The target was an SRPBCC family protein from Pseudomonadota.

Target sequence: MALFETAARFDAPAPLVWSYVSWDGMPKLVEGGFFTSADFPAGPEIRPGALRRLSTPDGSFTERLEDYRAADFTYRYRMVDTGPFPLTDYEGIVAVTPAGSGCCLKFGHSATLIGLSAAEWETGWLAIEASVFDFIRRQTGG

Starting nanobody, numbered sequentially along the chain: DVQLQESGGGLVQAGGSLRLSCAASGSFSRFFMVGWWRQAPGKEREFVARIFTPDSIELADSVKGRFTISIDSAENTLALQMNRLKPEDTAVYYCFAASFLIYWGQGTQVTVSS

A model of the two together, with the target as the first chain:
Amino acid sequence: MALFETAARFDAPAPLVWSYVSWDGMPKLVEGGFFTSADFPAGPEIRPGALRRLSTPDGSFTERLEDYRAADFTYRYRMVDTGPFPLTDYEGIVAVTPAGSGCCLKFGHSATLIGLSAAEWETGWLAIEASVFDFIRRQTGG
Amino acid sequence: DVQLQESGGGLVQAGGSLRLSCAASGSFSRFFMVGWWRQAPGKEREFVARIFTPDSIELADSVKGRFTISIDSAENTLALQMNRLKPEDTAVYYCFAASFLIYWGQGTQVTVSS
């Protein structure tokens, strides 16, 4: 079981940062160029069992919402279709924690890796999420 | 599918310089991170240098001040300029490009003789 987290601090308040990373916030990340498309195959209602399908130039994957706590700015999800990723048993967490007038955004990831090293696993998430953090800062603080 | 091809490796005397290049089948600007790792005989692959696109650079402590990394957008190549080479820099050097997936080159041998 491989684990990896990234986190960043923001001057923007938690609800604003949350709007970019909440379960249904994906249109903003599509506009940011992180995905080529996003849709909700089981409909728009946000509850456990909801599906989110995300497409990239390298393929598509589908996530299922497991726990959604909007008042706490956090949710957990699994990949039910891992698409091009060489892994199984993927679980993810997104959490935004207020801190003074700003907040801290955390992405957490766990999975069983298939032919992928721990260094490759960490490099992949860092590549995406460092760019997401920078994008959100430009949109909210800049 | 992205293909990466390194060039510029070879044998060099300690204190010398080499410039590695990496060509990609697609634009480097489409990746969130690109860079170089190396693997010495009997050791694990280690980070050397990376660019968080377009221009945020990180270098491993062991190569700071000696190596530089750059993207030539016109030629769509990623370069690693290696100066003041030491025997401990001897390794196979791998180009990488990362988005949701990580793509690796085949590797190019750098050998630094004392």

All structures and binding outcomes here were predicted by a computer model, and none was measured.

The first design put M33→W in CDR1 and A98→I and L101→W in CDR3. It scored far below the starting nanobody, which remained the template. M33 had rested on the target's helix at T123, L126 and A127, A98 had grazed A127, and L101 had met target loop residues D58, P84 and F85. The mutant had no reliable pose, so crowding by the larger side chains was only a guess.

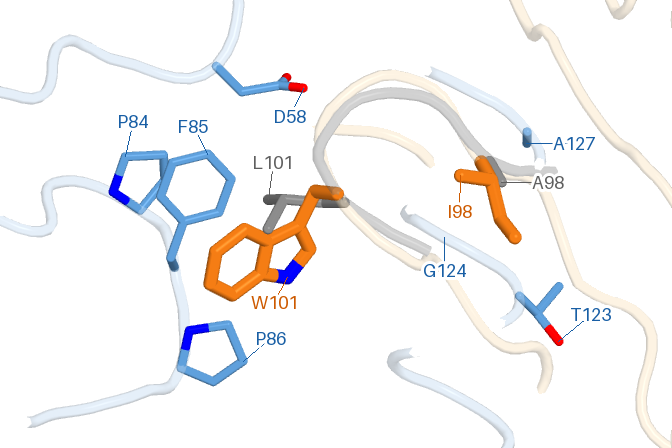
L101→W and A98→I, with old side chains gray, new ones orange, and target residues including D58, F85 and A127 blue. Only one of the repeated predictions is pictured each time, with dashes for its possible hydrogen bonds; the text follows the consensus of the predictions, so the two can differ.

With F32→Y alone in CDR1, predicted affinity fell. F32 had sat against target F34, A127, I128 and S131. An added hydroxyl may have been costly to bury in that mostly nonpolar patch, though the model could not place the mutant with confidence.

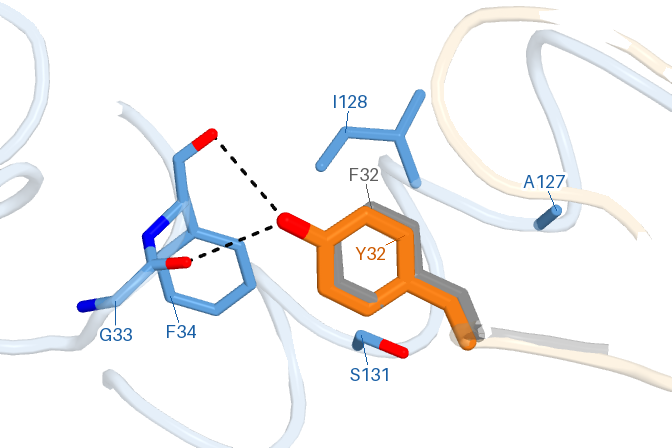
F32→Y beside target F34, A127, I128 and S131.

Combining F32→Y with F100→V and L101→I in CDR3 was strongly disfavored by the calculation. F100 had reached among target F34, F35, T56, F61, F85 and I128, an aromatic-rich pocket that valine would probably underfill. No dependable pose emerged, and the mutations' effects could not be separated.

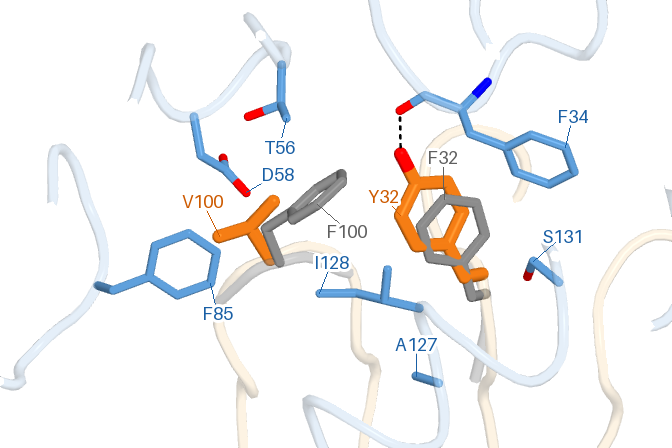
F100→V and F32→Y near target F34, T56, F85 and I128.

The next design carried F52→V in CDR2 with F100→V and L101→N, and computed binding went down. F52 had covered L126 and A130 on the target's helix. Each mutation removed hydrophobic surface, a plausible cause, but the new contacts were too uncertain to read.

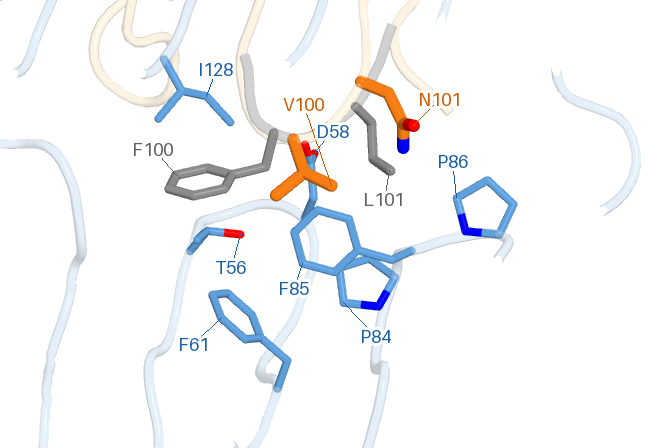
F100→V and L101→N near target D58, F61, P84 and F85.

L101→F by itself scored below the template. Leucine had fitted against target D58, P84 and F85, whereas the phenylalanine design had no trustworthy placement. Hydrophobicity alone was apparently not enough here.

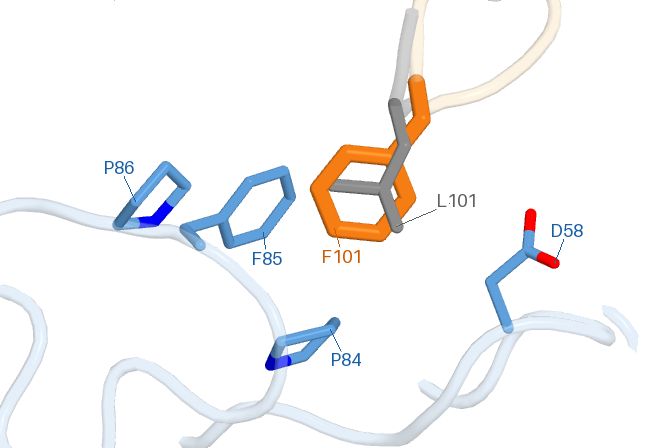
L101→F beside target D58, P84, F85 and P86.

When S99→W and L101→K were paired in CDR3, predicted affinity fell steeply. The mutations removed a hydroxyl that had hydrogen-bonded to target D58 and put a charge where leucine had met target P84 and F85. Either could have hurt, and the model offered no firm structure to judge by.

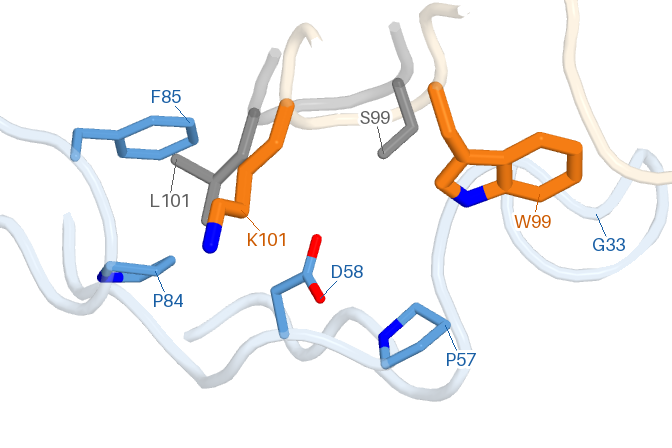
S99→W and L101→K near target P57, D58, P84 and F85.

F32→Q, F52→I and S99→N together were favored by the calculation and became the template. Q32 still lay against target F34 and A127 and added a hydrogen bond to S131. I52 kept only target A130, and N99 lost serine's bond to target D58. The unmutated F100 shifted from target F35, T56 and F61 toward G124 and W125, and its backbone bonded to D58. The new bonds or this reseating may have helped, but no single mutation could be credited.

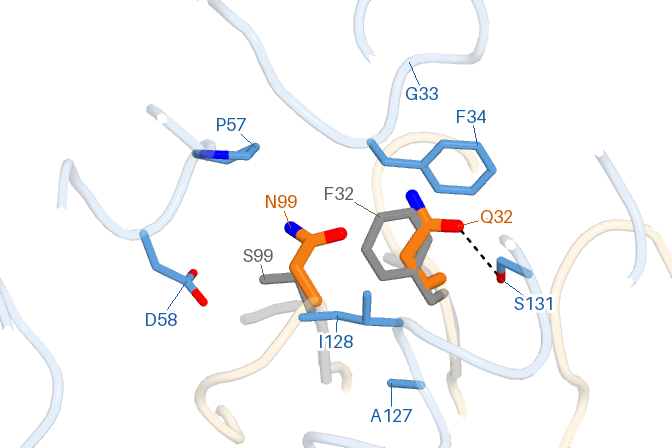
F32→Q and S99→N near target F34, D58, A127 and S131.

M33→A sent computed binding sharply down. Methionine had spanned target L126 and A127, while alanine reached only A127. The long, flexible side chain seemed to be needed to cover this face of the helix.

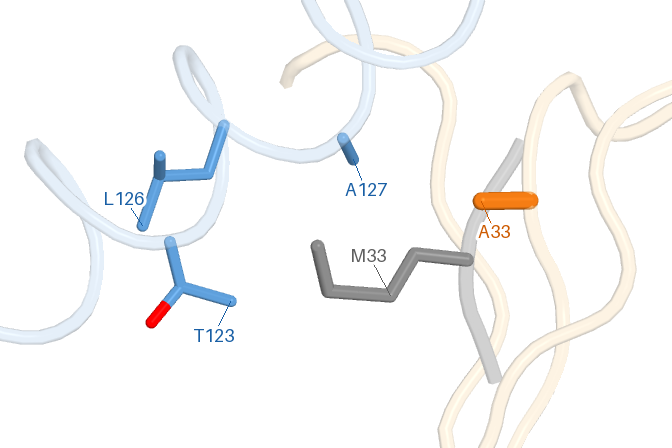
M33→A beside target T123, L126 and A127.

Q32→N with T53→R in CDR2 scored above the template, and both were kept. The shorter N32 left target F34 but stayed on A127 and made a backbone hydrogen bond to S131. Where T53 had only brushed target S131, R53 leaned on F34, perhaps taking over the surface that glutamine had covered.

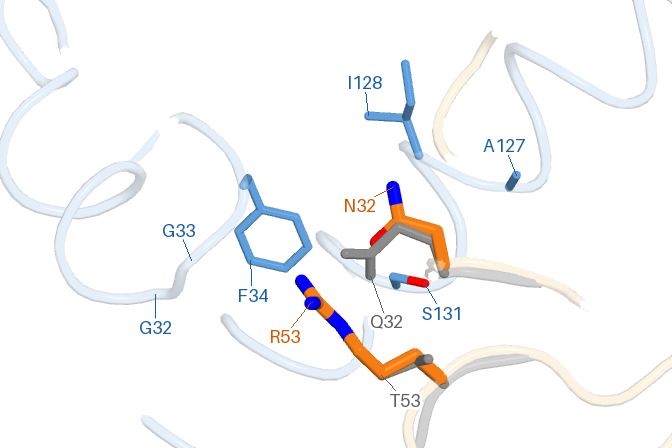
Q32→N and T53→R near target F34, A127 and S131.

On this template, F100→V alone was heavily disfavored. The ring had contacted target F85, L116, G124, W125 and I128. Valine kept F85 and I128 but traded the rest for target F34, T56, D58 and P84, with a backbone bond to D58, while binder L101 slid from target F85 to P84. These loop contacts evidently did not make up for a ring reaching toward W125.

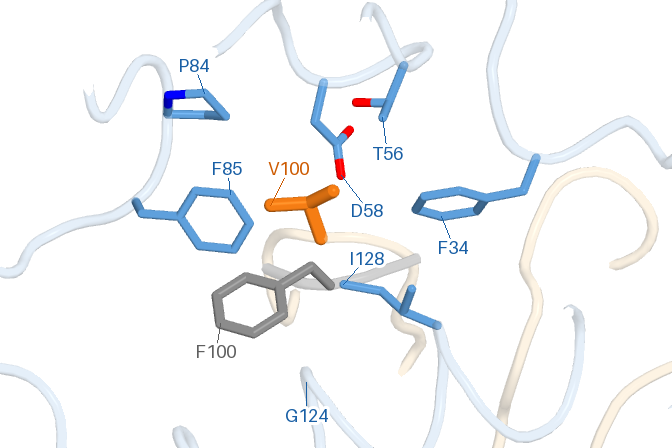
F100→V among target F34, D58, F85, G124 and I128.

With P54→S in CDR2 and I102→V in CDR3, predicted affinity rose, and the pair was carried forward. P54 had touched target R138, whereas S54 lay against target D134 and hydrogen-bonded to it. V102 preserved isoleucine's contacts with target E120 and T123. A hydroxyl meeting an acid was the more visible change, though neither mutation was tested alone.

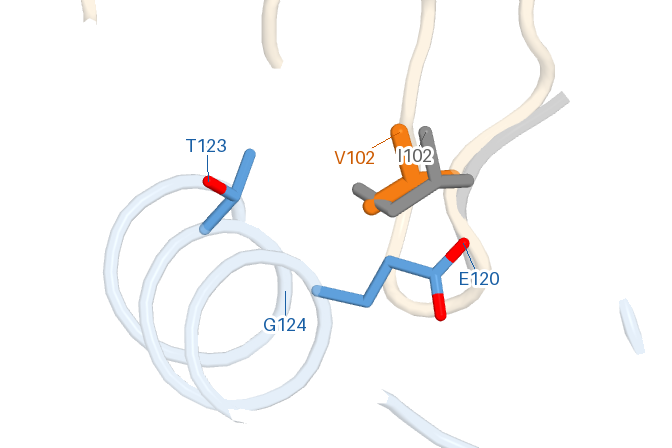
I102→V beside target E120, T123 and G124.

N32→L scored about level with the template, so asparagine stayed. Leucine added target F34 and I128 to the existing A127 contact. The contacts did not explain why this extra hydrophobic packing brought no gain.

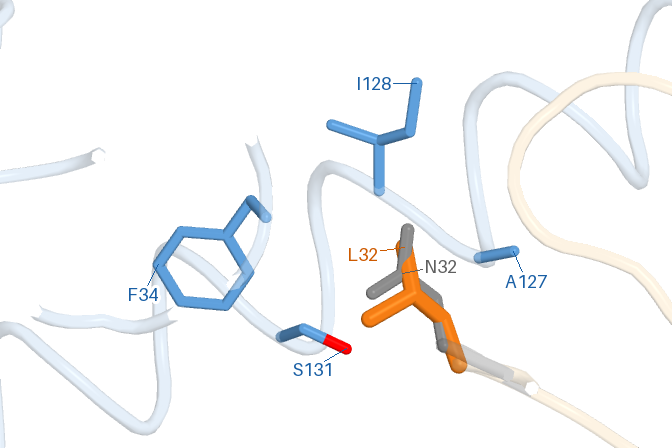
N32→L beside target F34, A127, I128 and S131.

R53→V with L101→S drove computed binding far down. V53 settled on target S131, which arginine had by then only skimmed. S101 hydrogen-bonded to target D58 but gave up leucine's packing on D58 and F85, and neighboring F100 lost both its backbone bond to D58 and its contact with target L116. A loosened CDR3 probably outweighed the packing gained elsewhere.

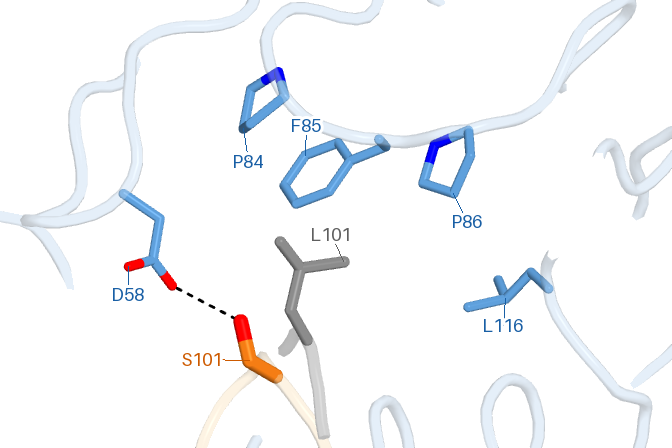
L101→S near target D58, P84, F85 and L116.

The design with N99→I and F100→Y scored far below the template. I99 touched target P57 as asparagine had. Y100 retained the backbone bond to target D58 but exchanged L116, G124 and W125 for F35 and T56, suggesting that its hydroxyl did not suit phenylalanine's seat. A new bond from binder R53 to the backbone of target G32 did not compensate.

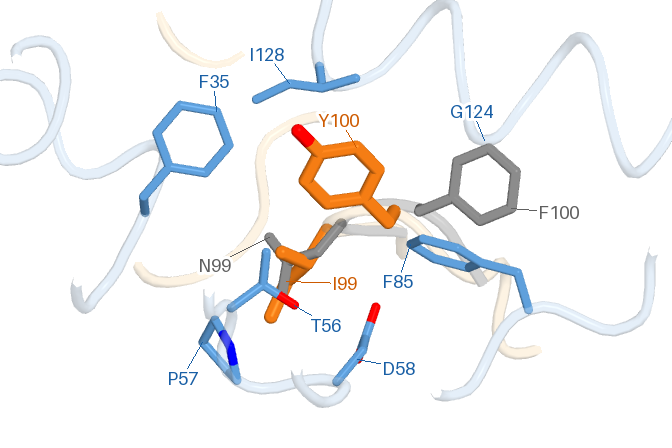
F100→Y and N99→I near target F35, T56, P57 and F85.

N32→G and R53→G were strongly disfavored as a pair. N32 had rested on target A127, but both glycines made only glancing contact with the helix. Binder I52 also left target A130, N99 left target P57, and F100 lost its backbone bond to target D58. Glycine's flexibility may have unsettled the loops well beyond the mutated sites.

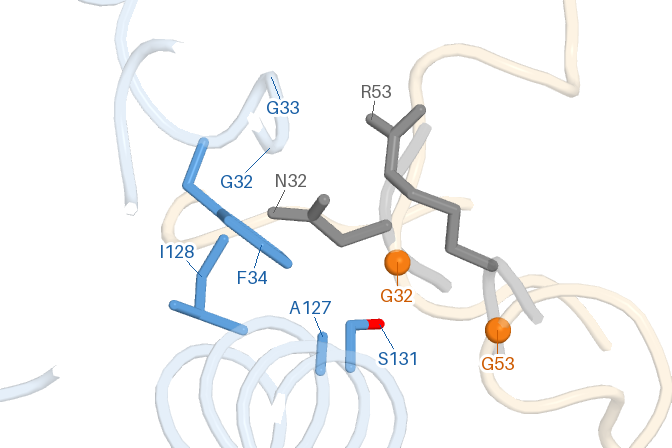
Binder N32→G and R53→G near target F34, A127 and S131.

F100→V was tried again, now on the template containing S54 and V102, and predicted affinity fell sharply. Valine kept the backbone bond to target D58 but packed only against T56 and F85, and binder L101 lost target F85. Since that bond survived, the result pointed to the missing ring.

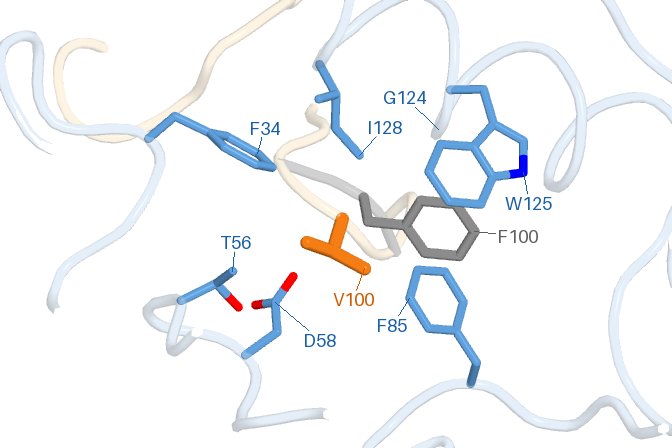
F100→V among target T56, D58, F85, W125 and I128.

I52→F, a return to the starting residue, raised computed binding and entered the template. Isoleucine had reached only target A130, while phenylalanine covered L126 as well, probably burying more of the helix's nonpolar face. The earlier design containing F52→I may therefore have gained despite that mutation.

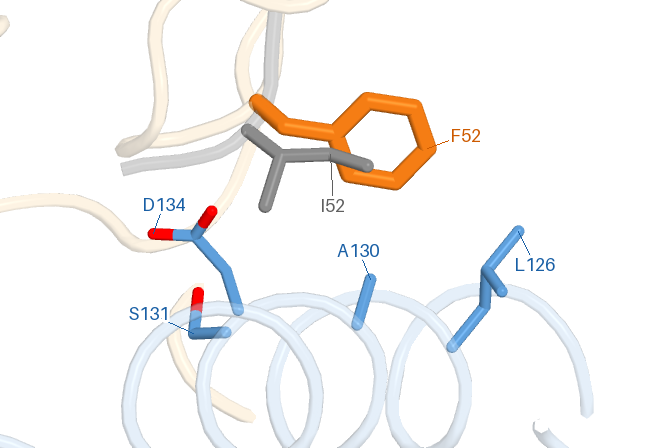
I52→F beside target L126, A130, S131 and D134.

M33→Y, S54→D and F100→I together scored far below the template, which was retained. M33 had covered target L126 and A127, S54 had adjoined target D134, and F100 had filled the pocket by target W125. Crowding, repulsion between aspartates and loss of the ring were all possible, but no credible pose was available to distinguish them.

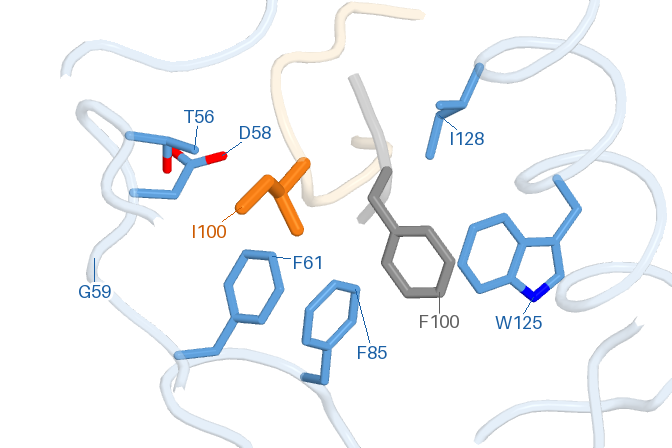
F100→I near target D58, F61, F85, W125 and I128.

The best design overall was the one produced by I52→F. It differed from the start by F32→N, T53→R, P54→S, S99→N and I102→V, scored far above it, and had a confidently predicted interface.

Final sequence: DVQLQESGGGLVQAGGSLRLSCAASGSFSRFNMVGWWRQAPGKEREFVARIFRSDSIELADSVKGRFTISIDSAENTLALQMNRLKPEDTAVYYCFAANFLVYWGQGTQVTVSS

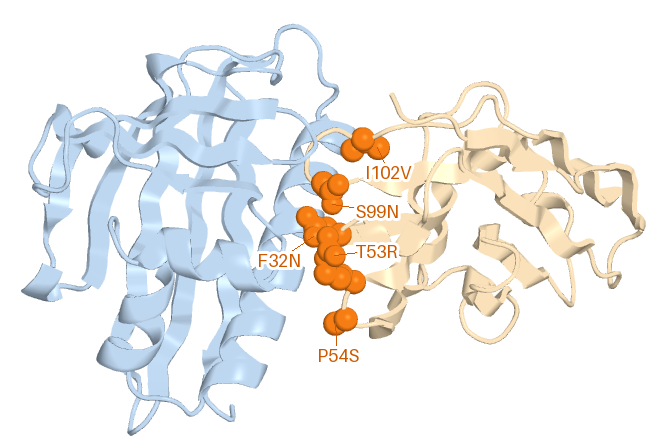
The final complex, with the target pale blue, the binder pale orange, and side chains that differ from the start as orange spheres.

The predictions favored a binder that anchored CDR3 between the target's helix and its loops. That meant phenylalanine at 100, against target F85, L116, G124, W125 and I128, and leucine at 101, against F85. The backbones of both hydrogen-bonded to target D58, as did binder Y103. Along the helix, the calculation preferred sizeable hydrophobic side chains, with M33 over target L126 and A127 and F52 over L126 and A130. Binder W37, F96, V102 and W104 covered target A119, E120 and T123, though of these only position 102 was varied.

Small, neutral polar residues suited the far end of the helix, with N32 by target S131 and S54 by target D134, although leucine did about as well at 32. The predictions argued against shrinking M33 or F100, and against tyrosine at 32 or phenylalanine at 101. Tyrosine or isoleucine at 100, polar residues at 101, glycines at 32 and 53, and aspartate at 54 also looked worth avoiding, but were seen only alongside other mutations.